# Mutating an antibody Fv against a Mesorhizobium DUF982 protein

The target is a DUF982 domain-containing protein from Mesorhizobium.

Target sequence: MHWFNPPVSVKTDRPGRTYGVNHVEGAAEEFMKWPNRGPKWKIQACVDAFEDRVTPQDVRAAFEAAAEEEGML

Starting Fv, numbered sequentially along each chain: VH: QVQLVQSGAEVKKPGASVKVSCKASGYTLTDHYMHWVRQAPGQGLEWVGWINPNTGSTFYAQKFRGRVTMTRDTSISTAYMELSRLRSDDTAVYYCAREDNDDGGYYLAYWGRGTLVTVSS VL: QAVLTQPPSVSGAPGQRVTISCTGSSSNSGGLLFVHWYQQLPGTAPKLLIYGNNNRPSGVPDRFSGSKSGTSASLAITGLQAEDEADYYCQSGDLSLLEKVFGGGTQLTVL

Folding the sequences together gives this model.
């Protein structure tokens, strides 16, 4: 598995509930659902990690930045 | 006691539109994405798209873009899928399915019984 | 575009073990995302069987198990019973189209 730590907690549609993302796979699924896809939206980081071009921790950094940009933190 | 109750079977001619409903009970509609999945007779499952009932945001499979519209009415806990410019290969059972998630990603935990849409000239 | 390939049919005798494969195409970006499995009994809606590669929802017997490795996932059914005769679908995501994708389905016959 392509784990990273610590999890990135993202908002859900249920008030007061967050969801901890701790895999590249989970990050990819979140990227797929986000509608705004601003300049930090980088599903390619997930693809690169699956092909061992970057680490899961690199994905965590990209994902956290994109989540902040999307208003999901 | 989650339940998804779909509208009844429809028979349509090519070129028409159909709107299928899915009434949710046993949970708050806006807490979960709703997906639509179809199955032509004797064929496999085909994903149509999703709606976030909280925001109204949608995403459609490329095959259906331009012909499908997903909406909801939160006051009656109901999701809708409308398919326009119907043709005979749109004949299928159309399912609504509630998305759940946890550490295992996003999956379709509860399904309606399906709505048969038949398109024939 | 991702394609999830399943064998069209598998069979086994009561009490035996069968596996159903689900293999992603090379266009699925070097791997599968989470894989979910659905059982469809004749004339009924699909029912969630396995989610997140290997998790069983409440009410699914432990003789059903899932696994995932690289671009392949597998559903294993041990102790086959007559009521297991059904169609089985895997489901994952397509990273290029940003869509959900189902496998073509596998018809399980219990002999």
């Amino acid at each position: 598995m392509h784990w990273f730590n610590p999890p990135v907690s993202v908002k859900t549609d249920r008030p007061g509930r967050t969801y901890g993302v701790n895999h590249v796979e989970g990050a990819a699924e979140e990227f797929m659902k986000w509608p705004n896809r601003g300049p930090k939206w980088k599903i390619q980081a997930c693809v690169d990690a699956f092909e061992d071009r970057v680490t899961p921790q690199d994905v965590r950094a990209a994902f956290e930045a994109a989540a902040e940009e999307e208003g999901m933190l | 006691q989650v339940q998804l109750v779909q509208s009844g079977a429809e028979v349509k001619k090519p070129g028409a539109s159909v709107k299928v409903s899915c009434k949710a009970s046993g949970y708050t509609l806006t807490d979960h994405y709703m997906h639509w999945v179809r199955q032509a007779p004797g064929q496999g499952l085909e994903w149509v798209g999703w709606i976030n009932p909280n925001t109204g945001s949608t995403f459609y499979a490329q095959k259906f873009r331009g012909r499908v519209t997903m909406t909801r009415d939160t006051s009656i806990s109901t999701a809708y899928m409308e398919l326009s410019r119907l043709r005979s290969d749109d004949t299928a059972v159309y399912y609504c399915a509630r998305e759940d998630n946890d550490d295992g990603g996003y999956y379709l935990a509860y399904w309606g019984r399906g709505t048969l849409v038949t398109v024939s000239s | 575009q991702a394609v999830l390939t399943q064998p069209p049919s598998v069979s086994g005798a009561p009490g035996q073990r069968v596996t159903i494969s689900c293999t992603g195409s090379s266009s699925n970006s070097g791997g599968l995302l989470f894989v979910h499995w659905y059982q469809q009994l004749p004339g009924t809606a699909p029912k969630l069987l396995i989610y997140g590669n290997n998790n069983r929802p409440s009410g699914v017997p432990d003789r059903f198990s899932g696994s995932k490795s690289g671009t392949s996932a597998s559903l294993a059914i041990t102790g086959l019973q007559a009521e297991d005769e059904a169609d089985y679908y895997c489901q994952s995501g397509d990273l290029s189209l940003l869509e959900k994708v189902f496998g073509g389905g596998t018809q399980l016959t219990v002999l």

The structures here are computed rather than measured, so read every effect on binding as a prediction.

## Round 1

Modelling heavy Y106→D with light K100→I suggests much poorer binding. Heavy Y106, in CDR-H3, hydrogen-bonds to target E30 and lies against E30 and K33. Aspartate makes a salt bridge with K33, but gives up the ring's packing and sets a negative charge beside target E29 and E30. Light K100 only grazes target E29, and isoleucine finds no lasting contact. The aspartate looks the likelier culprit, though the two mutations are not separated.

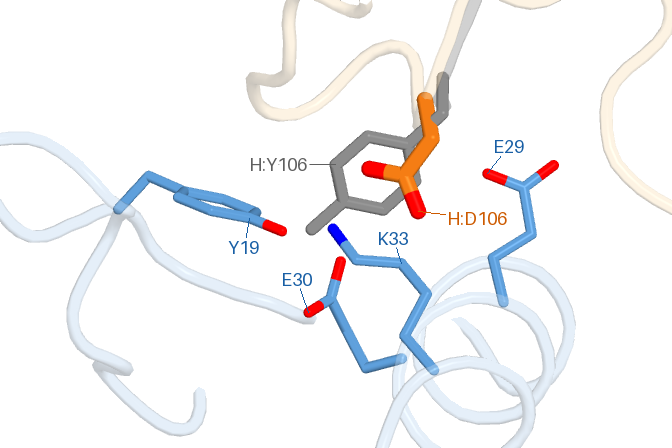
Heavy Y106→D, with the old side chain gray, the new one orange, and target Y19, E29, E30 and K33 blue. Only one of the repeated predictions is pictured each time, with dashes for its possible hydrogen bonds; the text goes by what most predictions agree on, which may be fewer bonds.

## Round 2

Heavy F59→E likely favors complex formation. The CDR-H2 phenylalanine hardly reaches target R37, whereas glutamate forms a salt bridge with it. The light chain also picks up packing against target M1, A28 and E29. Giving the arginine a countercharge is the simplest explanation, and this variant becomes the working design.

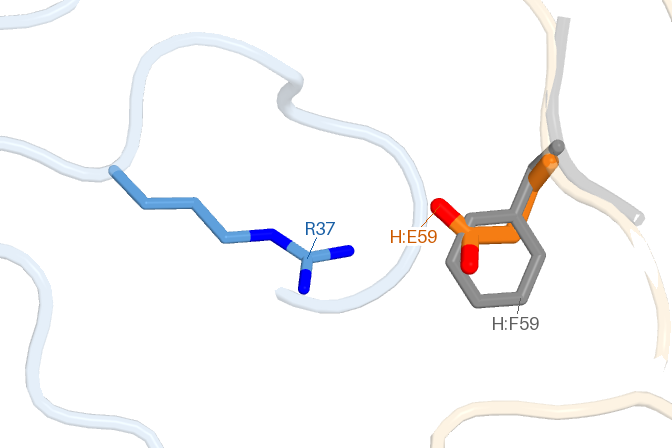
Heavy F59→E beside target R37.

## Round 3

We estimate that light K100→R does not appreciably change binding. In the working design, this CDR-L3 lysine now forms a salt bridge with target E29, and arginine makes the same pairing. A few contacts shift elsewhere, with no apparent net effect. The lysine stays.

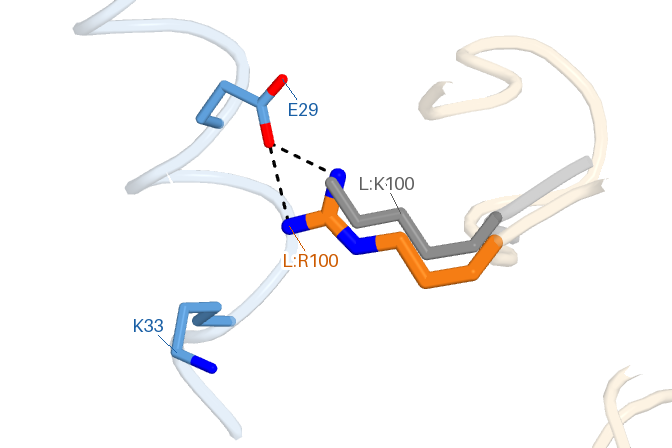
Light K100→R with target E29 and K33.

## Round 4

With heavy N54→D and heavy Y106→D, predicted affinity comes out behind the working design. Heavy position 54 only brushes target D13 with either side chain. Heavy D106 again pairs with target K33 while sitting close to E29 and E30, and light K100 loses its salt bridge. One favorable charge pair probably cannot pay for two acidic neighbors and a missing ring. Neither mutation is kept.

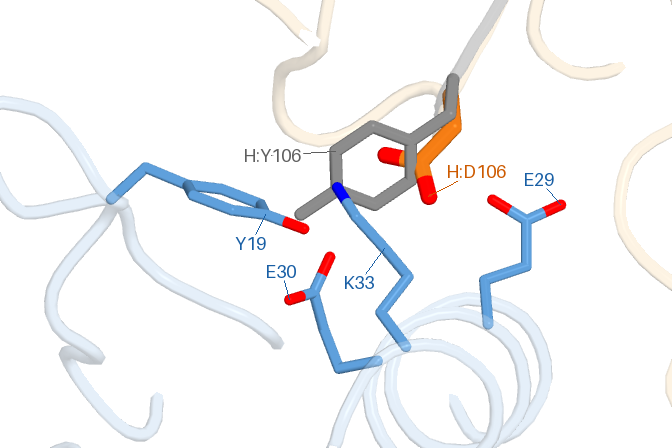
Heavy Y106→D among target Y19, E29, E30 and K33.

## Round 5

With heavy S57→R and light G93→M, modelled engagement of the target wanes. Both original residues make only marginal contact. The arginine hydrogen-bonds to the backbone of target K33 and rests on P35, but brings its positive charge near R37. The methionine settles against target E29 and M32, while light L33 and L95 each lose a contact. Repulsion or crowding could outweigh the additions, and both mutations are dropped.

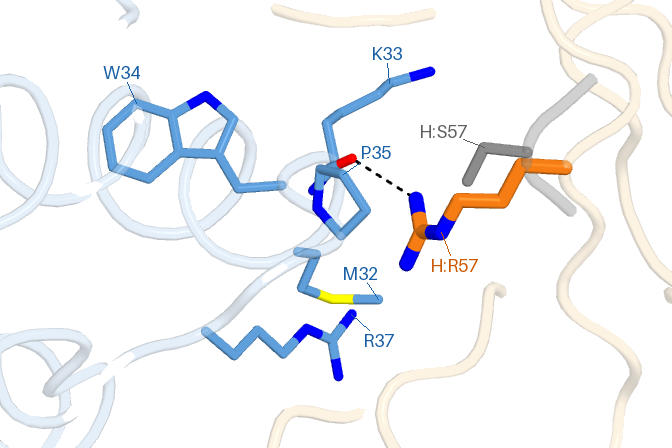
Heavy S57→R with target M32, K33, W34, P35 and R37.

## Round 6

Evaluating light L98→F suggests poorer binding. The CDR-L3 leucine sits against target W41, and phenylalanine extends that contact to R37 and I43. Meanwhile, light L33 comes away from target E29, and light F34 from target M1. The larger ring may alter how the light chain seats, although its own contacts do not explain the loss. Leucine is retained.

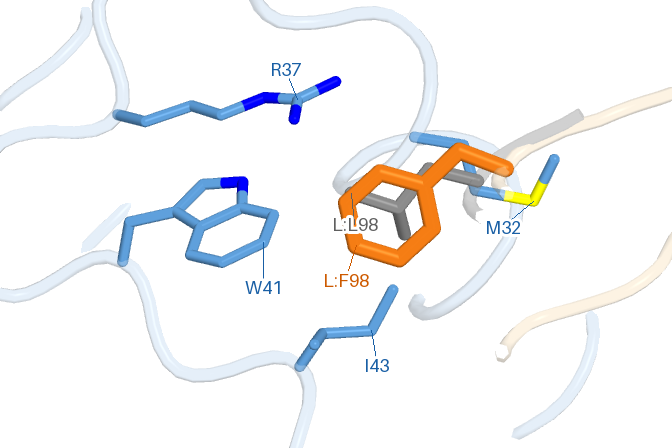
Light L98→F near target M32, R37, W41 and I43.

## Round 7

Heavy Y33→H together with light G93→P likely favors the complex. The CDR-H1 histidine preserves the tyrosine's packing against target K33 and adds hydrogen bonds to D13, one involving backbone. Proline meets target E29 and M32 and may stiffen CDR-L3. Methionine reached the same residues in round 5, so those contacts alone guarantee nothing.

Elsewhere, heavy N52 loses its hydrogen bond to target D13, light K68 loses its salt bridge with target E25, and heavy E99 now lies near the like-charged D13. Both mutations enter the working design, and the credit cannot be divided between them.

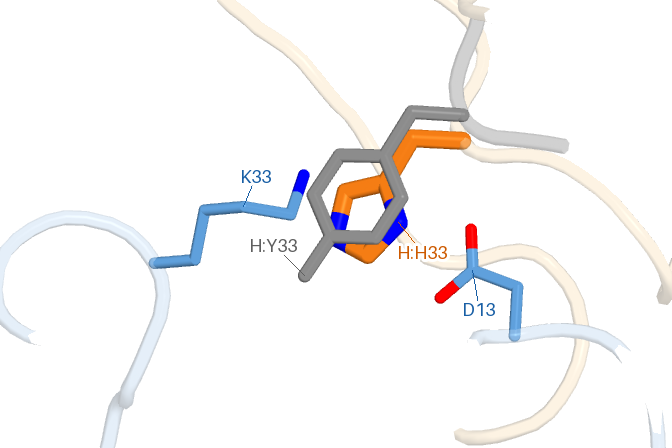
Heavy Y33→H with target D13 and K33.

## Round 8

Our model estimates that heavy Y106→N with light L32→I greatly diminishes binding. Light position 32 has no persistent target contact before or after. The asparagine hydrogen-bonds to target E29 and K33, but loses the tyrosine's packing against E29 and E30 and its hydrogen bond to E30. Since asparagine is neutral, the ring itself seems to matter, though an indirect effect of light I32 remains possible. The working design is unchanged.

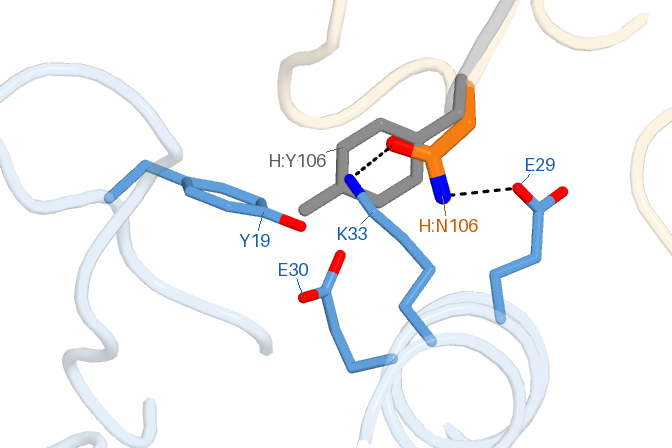
Heavy Y106→N among target Y19, E29, E30 and K33.

## Round 9

The computed affinity of the variant carrying heavy E99→W and light F34→K falls far behind the working design. These mutations remove the glutamate that pairs with target K33 and the ring that covers target M1, H23 and E25. The new complex cannot be placed reliably, so we cannot say what either replacement does. Both are discarded.

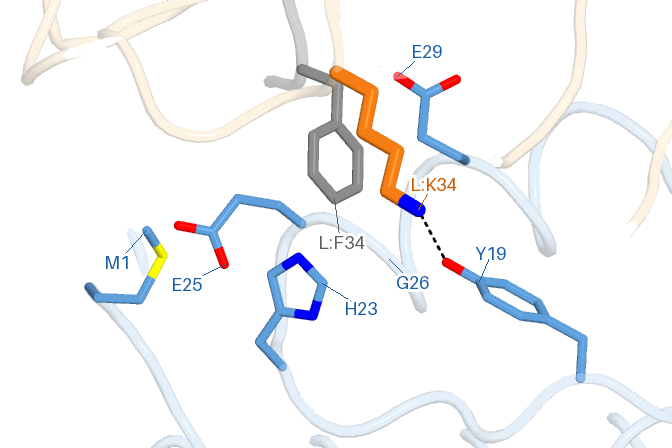
Light F34→K with target M1, Y19, H23, E25, G26 and E29.

## Round 10

With light S29→K and light L95→V, predicted engagement persists essentially unchanged. Light L95 touches a hydrophobic patch of target A28, M32, I43, V47 and F50, of which valine keeps only I43. The lysine skims target V47, F50 and E51, where serine had no stable contact. The contacts do not explain why so much lost packing costs so little. Neither mutation is carried forward.

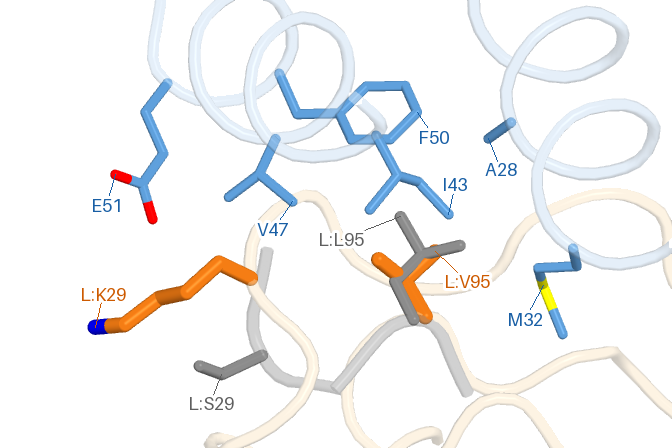
Light L95→V and light S29→K with target A28, M32, I43, V47, F50 and E51.

## Round 11

Modelling heavy N101→T with heavy G105→M suggests about the same binding. The original CDR-H3 residues just graze target Y19 and E29, respectively, and neither replacement holds a contact. Both side chains appear peripheral, and the working design stands.

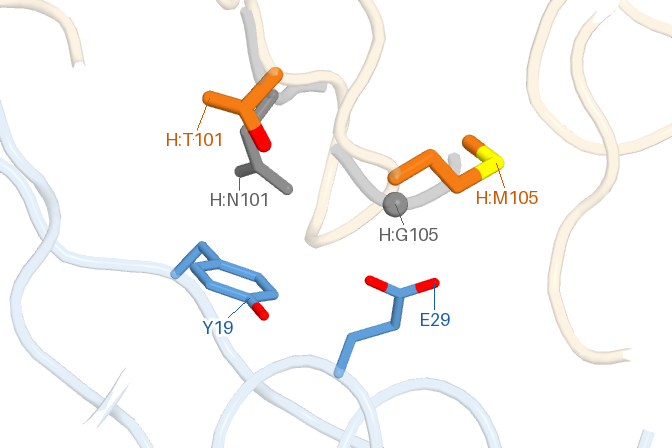
Heavy N101→T and heavy G105→M with target Y19 and E29.

## Round 12

Heavy T30→Y with heavy H33→W likely disfavors complex formation. Heavy position 30 stays at the fringe of target D13. Tryptophan keeps the packing against target K33 and one hydrogen bond to D13, but loses the backbone one. The starting tyrosine lacked that bond too, so the compact histidine may fit best, though this pair does not isolate it. Both mutations are set aside.

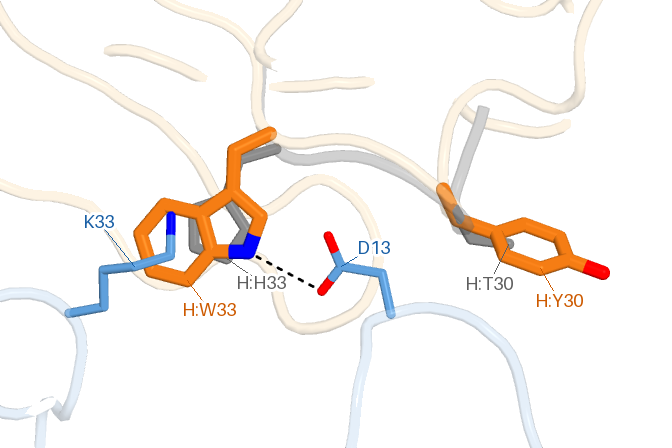
Heavy H33→W and heavy T30→Y with target D13 and K33.

## Round 13

By our estimate, heavy N101→Y leaves binding about where it was. Asparagine has only a glancing contact with target Y19, while tyrosine lies against target T12 and hydrogen-bonds to it. A bond at the rim may do little more than replace one to water. The mutation is not adopted.

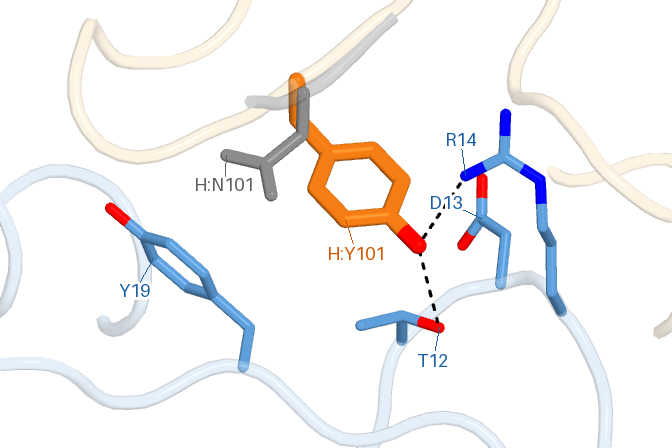
Heavy N101→Y near target T12, D13, R14 and Y19.

## Round 14

For heavy N52→Y with heavy E99→L, expected affinity comes out far behind the working design. The tyrosine gains packing and a backbone hydrogen bond at target D13. Leucine removes the like-charge approach to D13, but also the salt bridge with target K33. Both variants lacking heavy E99 fare very badly, which points to that bridge, although each carries a second mutation. We keep the working design.

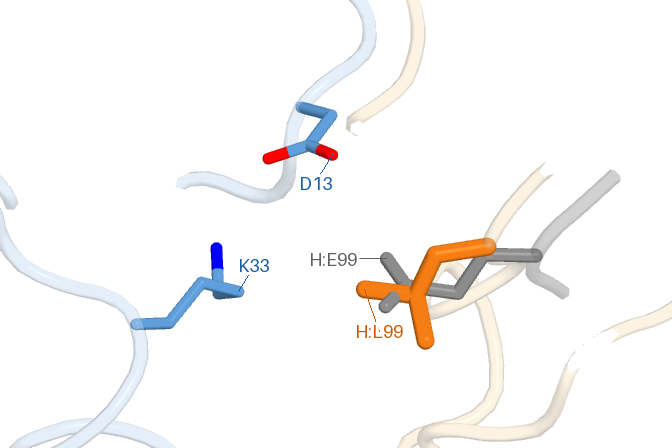
Heavy E99→L with target D13 and K33.

## Round 15

Modelled engagement by the light F34→S variant holds roughly steady. The CDR-L1 ring's packing against target M1, H23 and E25 gives way to hydrogen bonds with E29, while light K100 loses its salt bridge to that residue. The ring thus appears replaceable, suggesting that round 9 suffered from losing heavy E99 or from the incoming side chains. Phenylalanine stays.

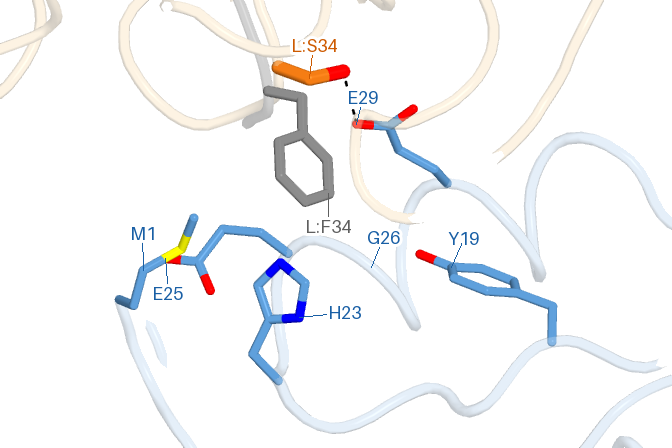
Light F34→S with target M1, Y19, H23, E25, G26 and E29.

## Round 16

Evaluating heavy N101→G with light K100→Q suggests better binding. Glycine gives up a faint contact with target Y19, and glutamine exchanges the salt bridge to target E29 for a slight touch on M32. Heavy S57 now rests on target P35, and light F34 gains a backbone hydrogen bond to target E29 as heavy Y106 loses one. The mutated residues' own contacts do not explain the gain; the loops may simply settle more comfortably. Both mutations are kept.

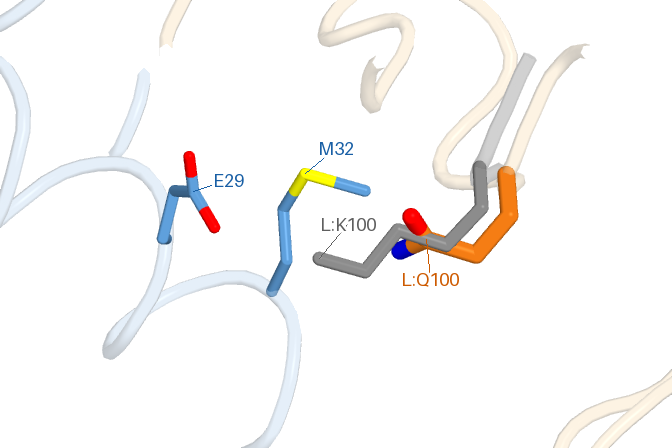
Light K100→Q with target E29 and M32.

## The resulting design

The best design carries heavy Y33→H, F59→E and N101→G with light G93→P and K100→Q. It is predicted to bind far better than the starting Fv, and its interface is modelled with confidence.

Final sequence: VH: QVQLVQSGAEVKKPGASVKVSCKASGYTLTDHHMHWVRQAPGQGLEWVGWINPNTGSTEYAQKFRGRVTMTRDTSISTAYMELSRLRSDDTAVYYCAREDGDDGGYYLAYWGRGTLVTVSS VL: QAVLTQPPSVSGAPGQRVTISCTGSSSNSGGLLFVHWYQQLPGTAPKLLIYGNNNRPSGVPDRFSGSKSGTSASLAITGLQAEDEADYYCQSPDLSLLEQVFGGGTQLTVL

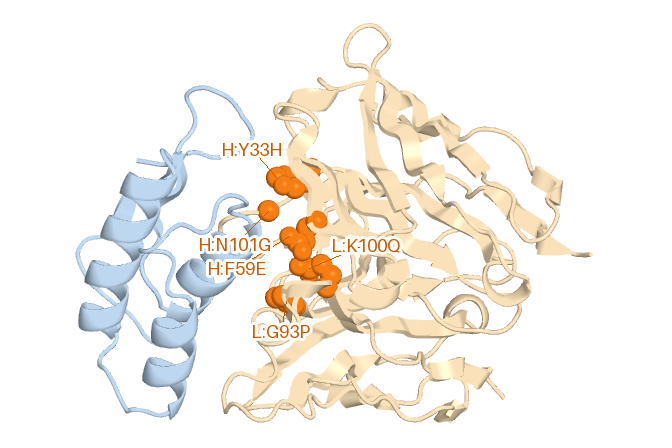
The whole final complex, with the target pale blue, the binder pale orange, and side chains that differ from the start as orange spheres.

## What this target wants

The predictions favor acidic partners for two basic target residues: heavy E59 for R37 and heavy E99 for K33. Around K33 they also favor rings, with heavy W50 alongside it, heavy Y106 reaching target E30, and a compact heavy H33 hydrogen-bonding to target D13. Only heavy E59 shows its benefit as a single mutation.

Light L33, P93, L95 and L98 supply modestly sized nonpolar side chains for the target surface around A28, M32, W41, I43 and F50. Light position 34 tolerates serine, and light position 100 needs no positive charge, at least alongside heavy G101.

The predictions argue against replacing heavy E99 or Y106, against added bulk at light 98, and, more tentatively, against another acid beside target E29 and E30 or a base beside target R37. Extra contacts alone are a poor guide to predicted affinity here.